The target is a DUF4274 domain-containing protein from Gammaproteobacteria.

Target sequence: MISEIEKKQIDQIQYEEDIDKIVSIAKASSNPCFLQQCAISYNWNEGMKLPTAIAINEYCDLGTALTLFWLAGGMSYFLKEVERNEYNNEWADFCELIVQNLTNNVYACGQVSFKPDINKLTQYKYKKAGIPSVLYQEVNGAST

Starting minibinder: GKEELVEYFADPSESHALLALIVEANKLAESKKLGKKERKEGAEAYKFLVEVRDRARERHHERYRASRQ

Folding the sequences together gives this model.
């Protein structure tokens, strides 16, 4: 559930040039539904400061964390299909953070639902490859 | 062209799609399964898409400033 104040803040997150201001908004929130919408609405061309602030927020739940992981292309990082290089350090730092947190079960299932956009063949391949199921599982949030 | 892509990706709601394209270009550039030609094409696509990203970020701010006259 997103409040009217939170809807206005989501608009601000899309357009604010001072990234530290939107990072502060995310750090102050205790609503994982709002945090997920921030991740979706954020201009990812600005870099990883906001996604990082969401990922380390104590109220970030599993559905929100998975939203971040998949929006970042984190599976390509986990699979070592794209590795750290001199041009992608910020991206690689974020992927390492979210992968470590997900695989260490830092996030609890909460209000936010998440379904990865993968077909059954890909899901089968991941299972056969021994990929931790937390990275590609569907999460049913409590708000359902 | 490049300018059309910059205009398209200046929309914040499309920024994660651009990130996905950049990641895919990186995969091609670093592929152990493809030949040298394909890796070079991936590296060229990567450089192109990173430039689109940087220009799209700037274009978004220009649009927003103009809308706030």
């Amino acid at each position: 559930m997103i409040s009217e104040i939170e809807k206005k803040q989501i608009d601000q997150i899309q357009y604010e040039e001072d990234i530290d201001k939107i990072v502060s908004i995310a750090k102050a929130s205790s609503n994982p539904c709002f945090l997920q919408q921030c991740a979706i609405s954020y201009n990812w061309n600005e870099g990883m400061k906001l996604p990082t602030a969401i990922a380390i927020n104590e109220y970030c739940d599993l559905g929100t964390a998975l939203t971040l992981f998949w929006l970042a292309g984190g599976m390509s990082y986990f699979l070592k299909e794209v590795e750290r290089n001199e041009y992608n350090n910020e991206w690689a730092d974020f992927c390492e953070l979210i992968v470590q947190n997900l695989t260490n079960n830092v996030y609890a299932c909460g209000q936010v639902s998440f379904k990865p956009d993968i077909n059954k063949l890909t899901q089968y391949k991941y299972k056969k490859a021994g990929i931790p199921s937390v990275l590609y599982q569907e999460v049913n949030g409590a708000s359902t | 062209g490049k300018e059309e892509l910059v205009e398209y990706f200046a929309d914040p709601s499309e920024s994660h799609a651009l990130l996905a394209l950049i990641v895919e270009a990186n995969k091609l550039a670093e592929s152990k399964k493809l030949g040298k030609k394909e890796r070079k094409e991936g590296a060229e696509a990567y450089k192109f898409l990173v430039e689109v990203r940087d220009r799209a970020r700037e274009r978004h701010h220009e649009r927003y400033r103009a809308s706030r006259q």

Every structure and every effect on binding described here comes from computation, and none has been measured.

## Design 1: positions 15 and 57

Two replacements enter the binder together: S to R at position 15 and R to G at position 57. In the starting sequence, the initial working design, S15 hydrogen-bonds to the backbone of target Y42 and W44 and rests against N43 and W44. R57 lies against target N45 and E46.

The design is predicted to bind far worse and is set aside. No reliable bound structure emerges. Arginine may crowd the serine's site, and glycine removes a contacting side chain, but their effects cannot be separated.

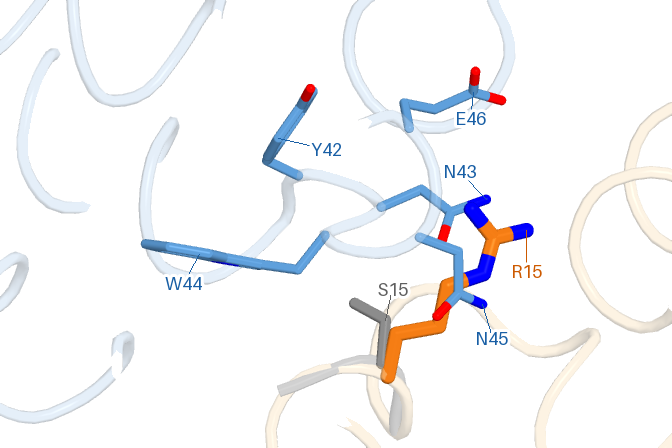
S to R at position 15, overlaid on the earlier pose, with the old side chain gray, the new one orange, and target Y42, N43, W44, N45 and E46 blue. Dashes in these pictures mark polar contacts in a single prediction; the description keeps to bonds found in a majority of the models.

## Design 2: positions 12 and 57

This design combines P to R at position 12 with R to N at position 57. P12 touches target N43, while R57 meets target N45 and E46.

Predicted affinity is much lower, so neither replacement is kept. The binder's placement is too uncertain to read contacts from. Either losing the compact proline or shortening and neutralizing residue 57 could be responsible.

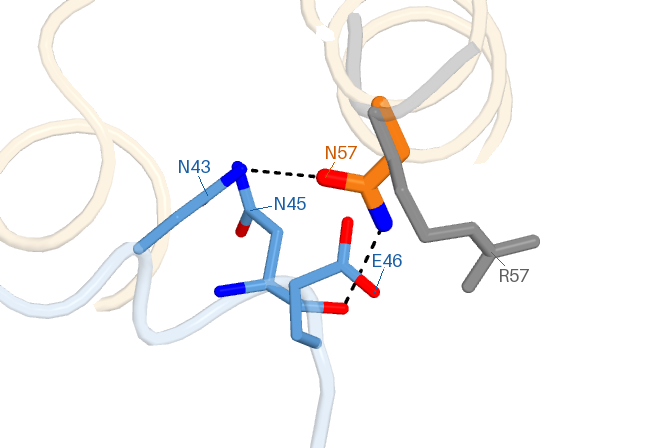
R to N at position 57, beside target N43, N45 and E46.

## Design 3: position 60

The replacement is H to P at position 60, in helix 3. The histidine hydrogen-bonds to the backbone of target Q14 and leans on Y15.

Proline is predicted to diminish binding, and H60 stays. P60 still touches target Y15, and binder P12 gains contacts with Q14 and Y15, but the hydrogen bond is gone. That loss probably matters, as may proline's tendency to distort helices.

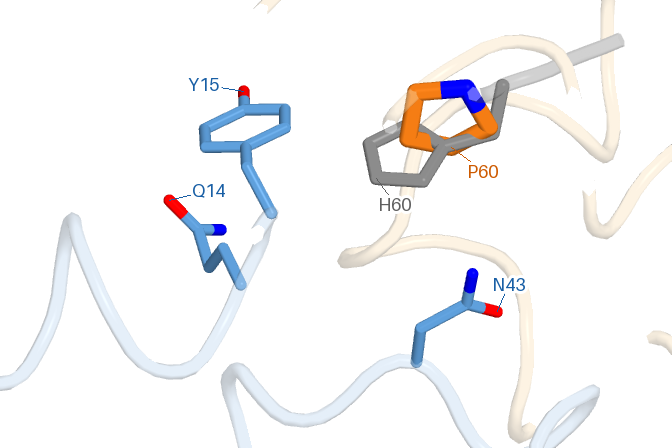
H to P at position 60, with target Q14, Y15 and N43.

## Design 4: position 53

R to L at position 53 alters a helix 3 residue that rests against target N45.

This design is predicted to bind much worse and is dropped. It yields no dependable model of the complex. One plausible reading is that a branched hydrocarbon suits the target's polar asparagine less well than a long, flexible arginine does.

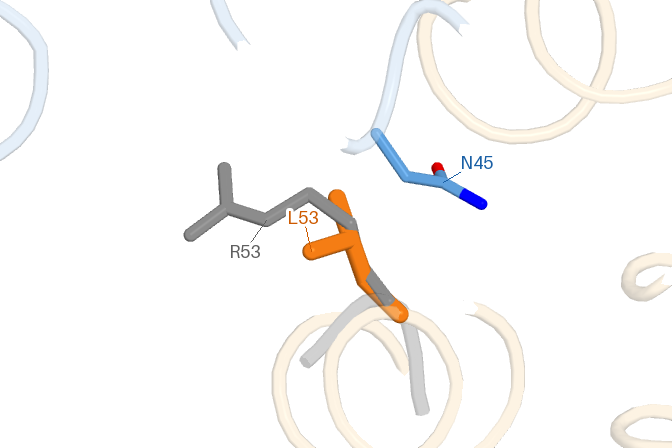
R to L at position 53, next to target N45.

## Design 5: position 57

Here R to Y at position 57 is made alone, changing the side chain that lies along target N45 and E46.

Predicted affinity is far lower, and the working design keeps its arginine. The tyrosine's contacts cannot be assigned with confidence. A rigid, neutral ring may be a poor substitute for a flexible positive group near the acidic E46.

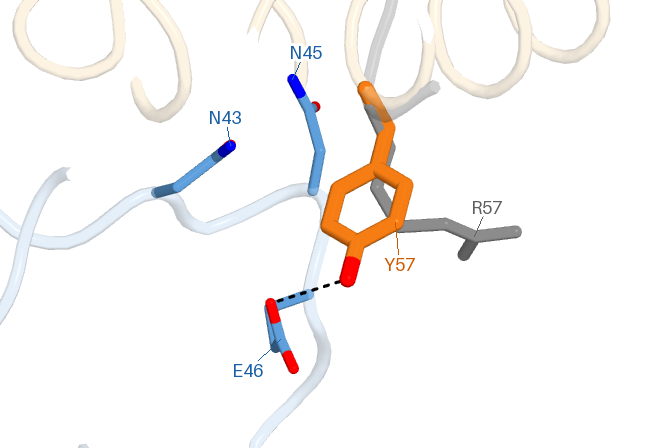
R to Y at position 57, with target N43, N45 and E46.

## Design 6: position 15

S to T at position 15 adds just a methyl group. The serine sits against target N43 and W44 and bonds to the backbone of Y42 and W44.

The replacement is predicted to diminish binding sharply and is discarded. Without a trustworthy structure the reason is an inference: since threonine retains a hydroxyl, the site probably lacks room for anything larger than serine. That would also fit the arginine in design 1.

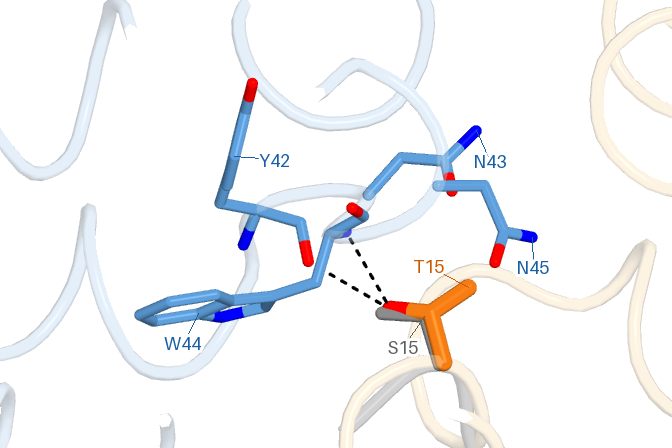
S to T at position 15, among target Y42, N43, W44 and N45.

## Design 7: position 57

With R to D at position 57, the residue touching target N45 and E46 becomes short and negative.

The design is predicted to bind far worse, again with no credible bound arrangement, and R57 remains. Aspartate could repel target E46. Neutral tyrosine also fares badly, however, so losing arginine's reach and charge is the likelier shared cause.

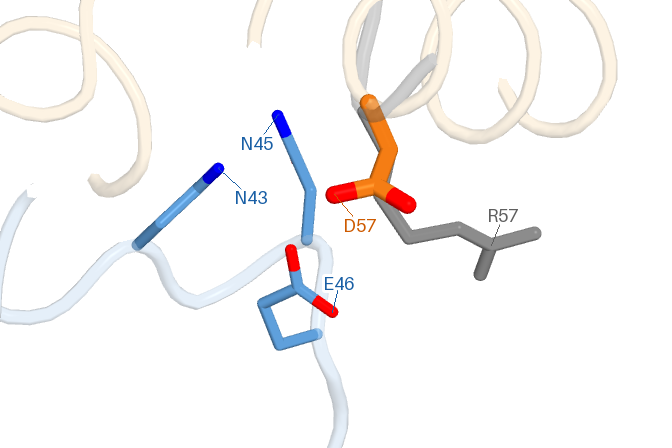
R to D at position 57, overlaid on the earlier pose near target N43, N45 and E46.

## Design 8: position 16

In helix 2, the replacement is H to L at position 16. The histidine's only partner is target L71.

Predicted affinity is much higher, and this becomes the working design. L16 keeps the L71 contact and also reaches target W44, which binder S15 and L19 already touch. Leucine probably complements these two hydrophobic side chains better than histidine, whose polar ring is costly to bury without hydrogen-bond partners.

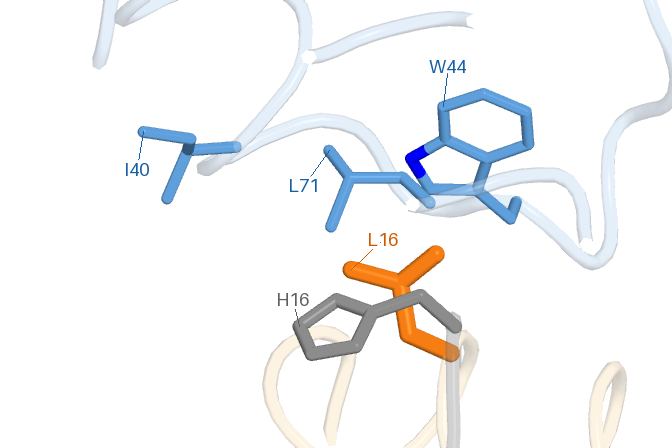
H to L at position 16, with target I40, W44 and L71.

## Design 9: position 9

F to N at position 9 changes a helix 1 residue whose backbone hydrogen-bonds to target N45.

Asparagine is predicted to diminish binding greatly, so F9 is retained. The complex cannot be modelled reliably, and the original contact does not explain the result, because asparagine has the same backbone. Perhaps the phenyl ring helps hold that backbone in place.

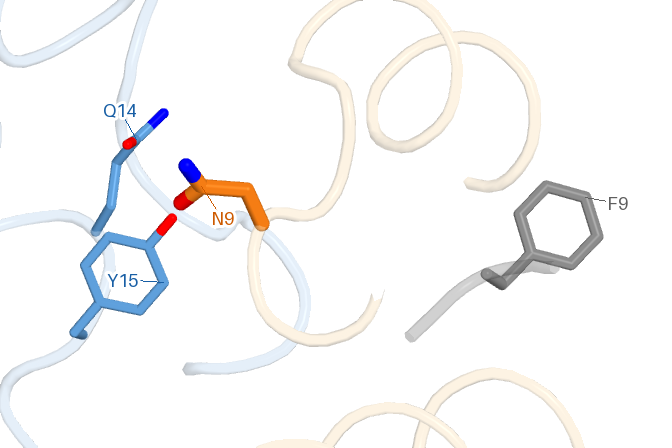
F to N at position 9, overlaid on the earlier pose beside target Q14 and Y15.

## Design 10: positions 30 and 42

E to S at position 30 is paired with G to A at position 42. E30 hydrogen-bonds to target N85 and to the backbone of E83, whereas binder G42 has no lasting contact with the target.

The pair is predicted to boost binding, and both enter the working design. S30 keeps the backbone bond and settles against E83 but gives up N85. Binder Y46 now touches and hydrogen-bonds to N85, and binder K47 meets target Y87. A small neutral residue may suit this acidic loop, while alanine could steady helix 3; this design alone cannot distinguish the two.

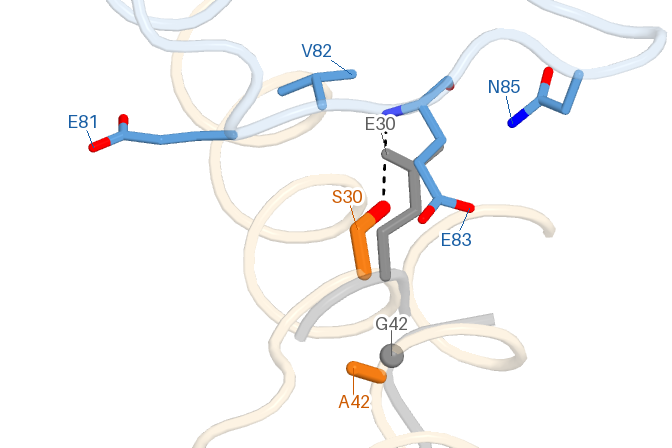
E to S at position 30 and G to A at position 42, with target E81, V82, E83 and N85.

## Design 11: position 42

A to G at position 42 reverses one of those replacements while leaving S30. The alanine has no steady partner on the target.

Predicted affinity is about the same, and the working design keeps A42. Glycine makes no steady contact either. Binder Y46 trades its contacts with target N85 for a bond to the Y87 backbone, and S30 gains target V82. Since alanine is dispensable, the previous gain most likely comes from S30.

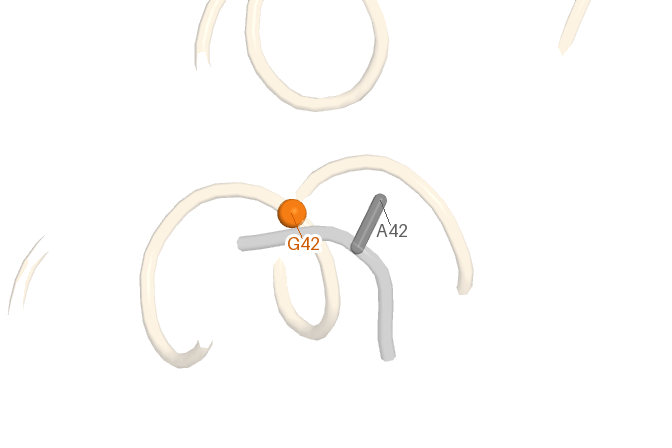
A to G at position 42, with no target residue near enough to draw.

## Design 12: position 46

Y to V at position 46 shrinks a side chain that hydrogen-bonds to target N85 and lies against both N85 and Y87.

This design is predicted to bind better and takes over as the working design. V46 touches only Y87, but other binder residues gain partners: N26 hydrogen-bonds to target N88, S30 meets V82, and V50 reaches Y87. Removing the bulky ring may let the target loop fit more closely against helices 2 and 3.

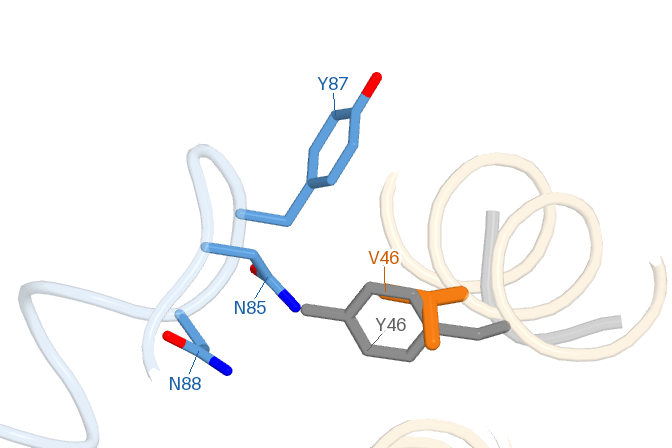
Y to V at position 46, facing target N85, Y87 and N88.

## Design 13: positions 47 and 60

The replacements are K to W at position 47 and H to N at position 60. K47 rests on target Y87; H60 touches target Y15 and bonds to the Q14 backbone.

Predicted binding is essentially unchanged, and neither is carried forward. W47 still meets Y87, while N60 keeps the Q14 bond but loses Y15. Elsewhere, binder P12 gains Y15, and S15 and R57 gain bonds to the backbone of target Y42 and N45, respectively. Binder N26 loses its bond to N88, and V46 leaves Y87.

The replacements could offset each other. Still, the contrast with proline suggests that preserving the hydrogen bond or the helix matters more at position 60 than having a ring.

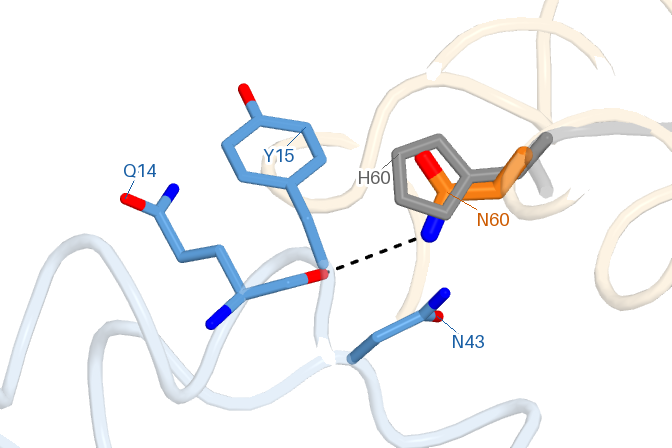
H to N at position 60, with target Q14, Y15 and N43.

## Design 14: position 64

Y to T at position 64 removes an aromatic ring that lies against target Y15.

The design is predicted to bind about as well, so Y64 stays. Threonine also touches Y15, suggesting that this contact near the end of helix 3 does not require a large side chain.

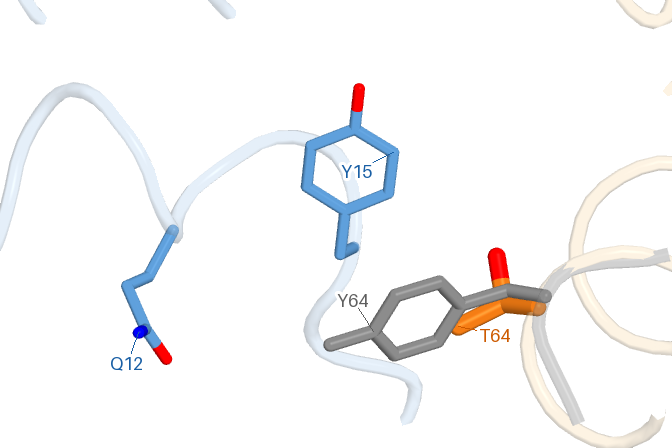
Y to T at position 64, near target Q12 and Y15.

## Design 15: position 27

This design makes the replacement K to Y at position 27. The lysine runs along target S76, E81 and V82 and forms a salt bridge with E81.

Predicted affinity is lower, and K27 is kept. Tyrosine touches only target K80. Neighbouring binder N26 also loses target V82 and its hydrogen bond to N85, though it now rests against N88. Losing the charge pair, along with this disturbance next door, probably accounts for the decline.

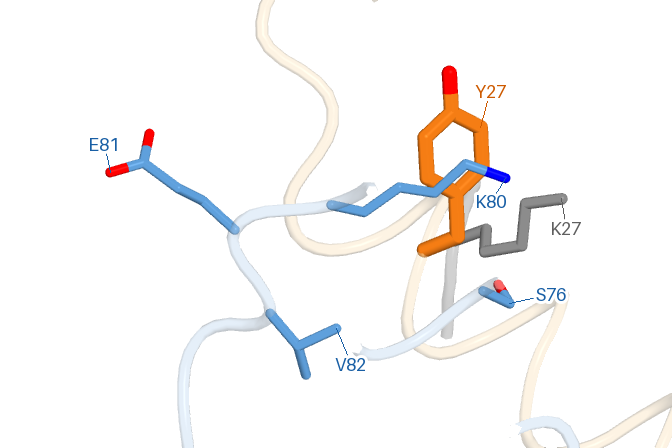
K to Y at position 27, with target S76, K80, E81 and V82.

## Design 16: position 61

H to R at position 61 changes a residue that touches target E17 and hydrogen-bonds to E46.

There is little change in predicted affinity, and the working design retains H61. Arginine keeps the E17 contact and forms a salt bridge with E46. Meanwhile, binder P12 loses target Q14, N26 loses its bond to N88, and R65 loses its close packing with E17. These losses may cancel any benefit from the added charge.

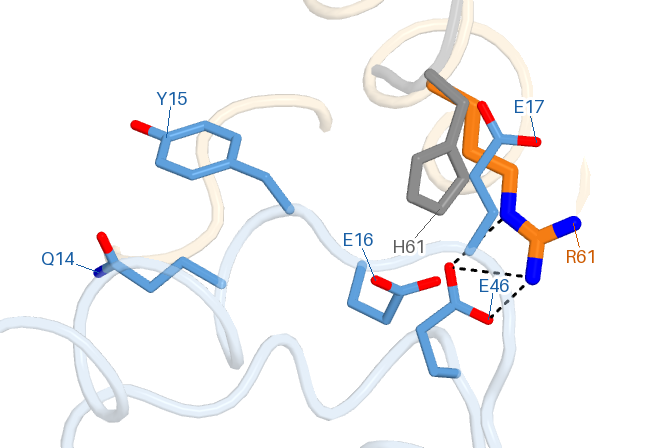
H to R at position 61, beside target Q14, Y15, E16, E17 and E46.

## What the target favors

The best design overall is design 12, which is predicted to bind far better than the start. It carries H to L at position 16, E to S at position 30, G to A at position 42 and Y to V at position 46.

Final sequence: GKEELVEYFADPSESLALLALIVEANKLASSKKLGKKERKEAAEAVKFLVEVRDRARERHHERYRASRQ

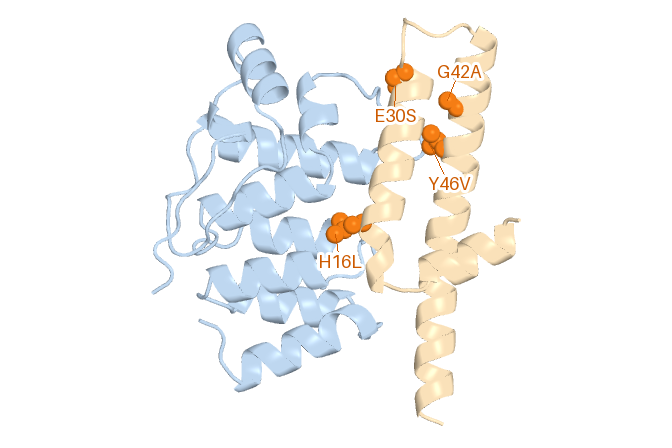
The whole final complex, with the target pale blue, the binder pale orange and the side chains that differ from the start as orange spheres.

The predictions favor keeping the binder residues around target N43 to E46: phenylalanine at 9, a small serine at 15, and arginines at 53 and 57. Every single replacement tried at these positions greatly lowers predicted affinity. P12 is also worth retaining, although it is never changed alone. Nearby, position 16 favors hydrophobic leucine against target W44 and L71. Binder L19 and V23 extend the nonpolar contact to target A72 and W91, but neither is varied.

Along the target loop from E81 to N88, the predictions favor a positive lysine at binder position 27, a small polar serine at 30 and a compact valine at 46. Position 60 appears to want a side chain that can hydrogen-bond to the backbone of target Q14. Positions 42, 61 and 64 tolerate the alternatives tried, as does 47 within a paired replacement.

The changes to avoid, according to these predictions, are extra bulk at 15, asparagine at 9, loss of the long positive side chains at 27, 53 or 57, and proline at 60.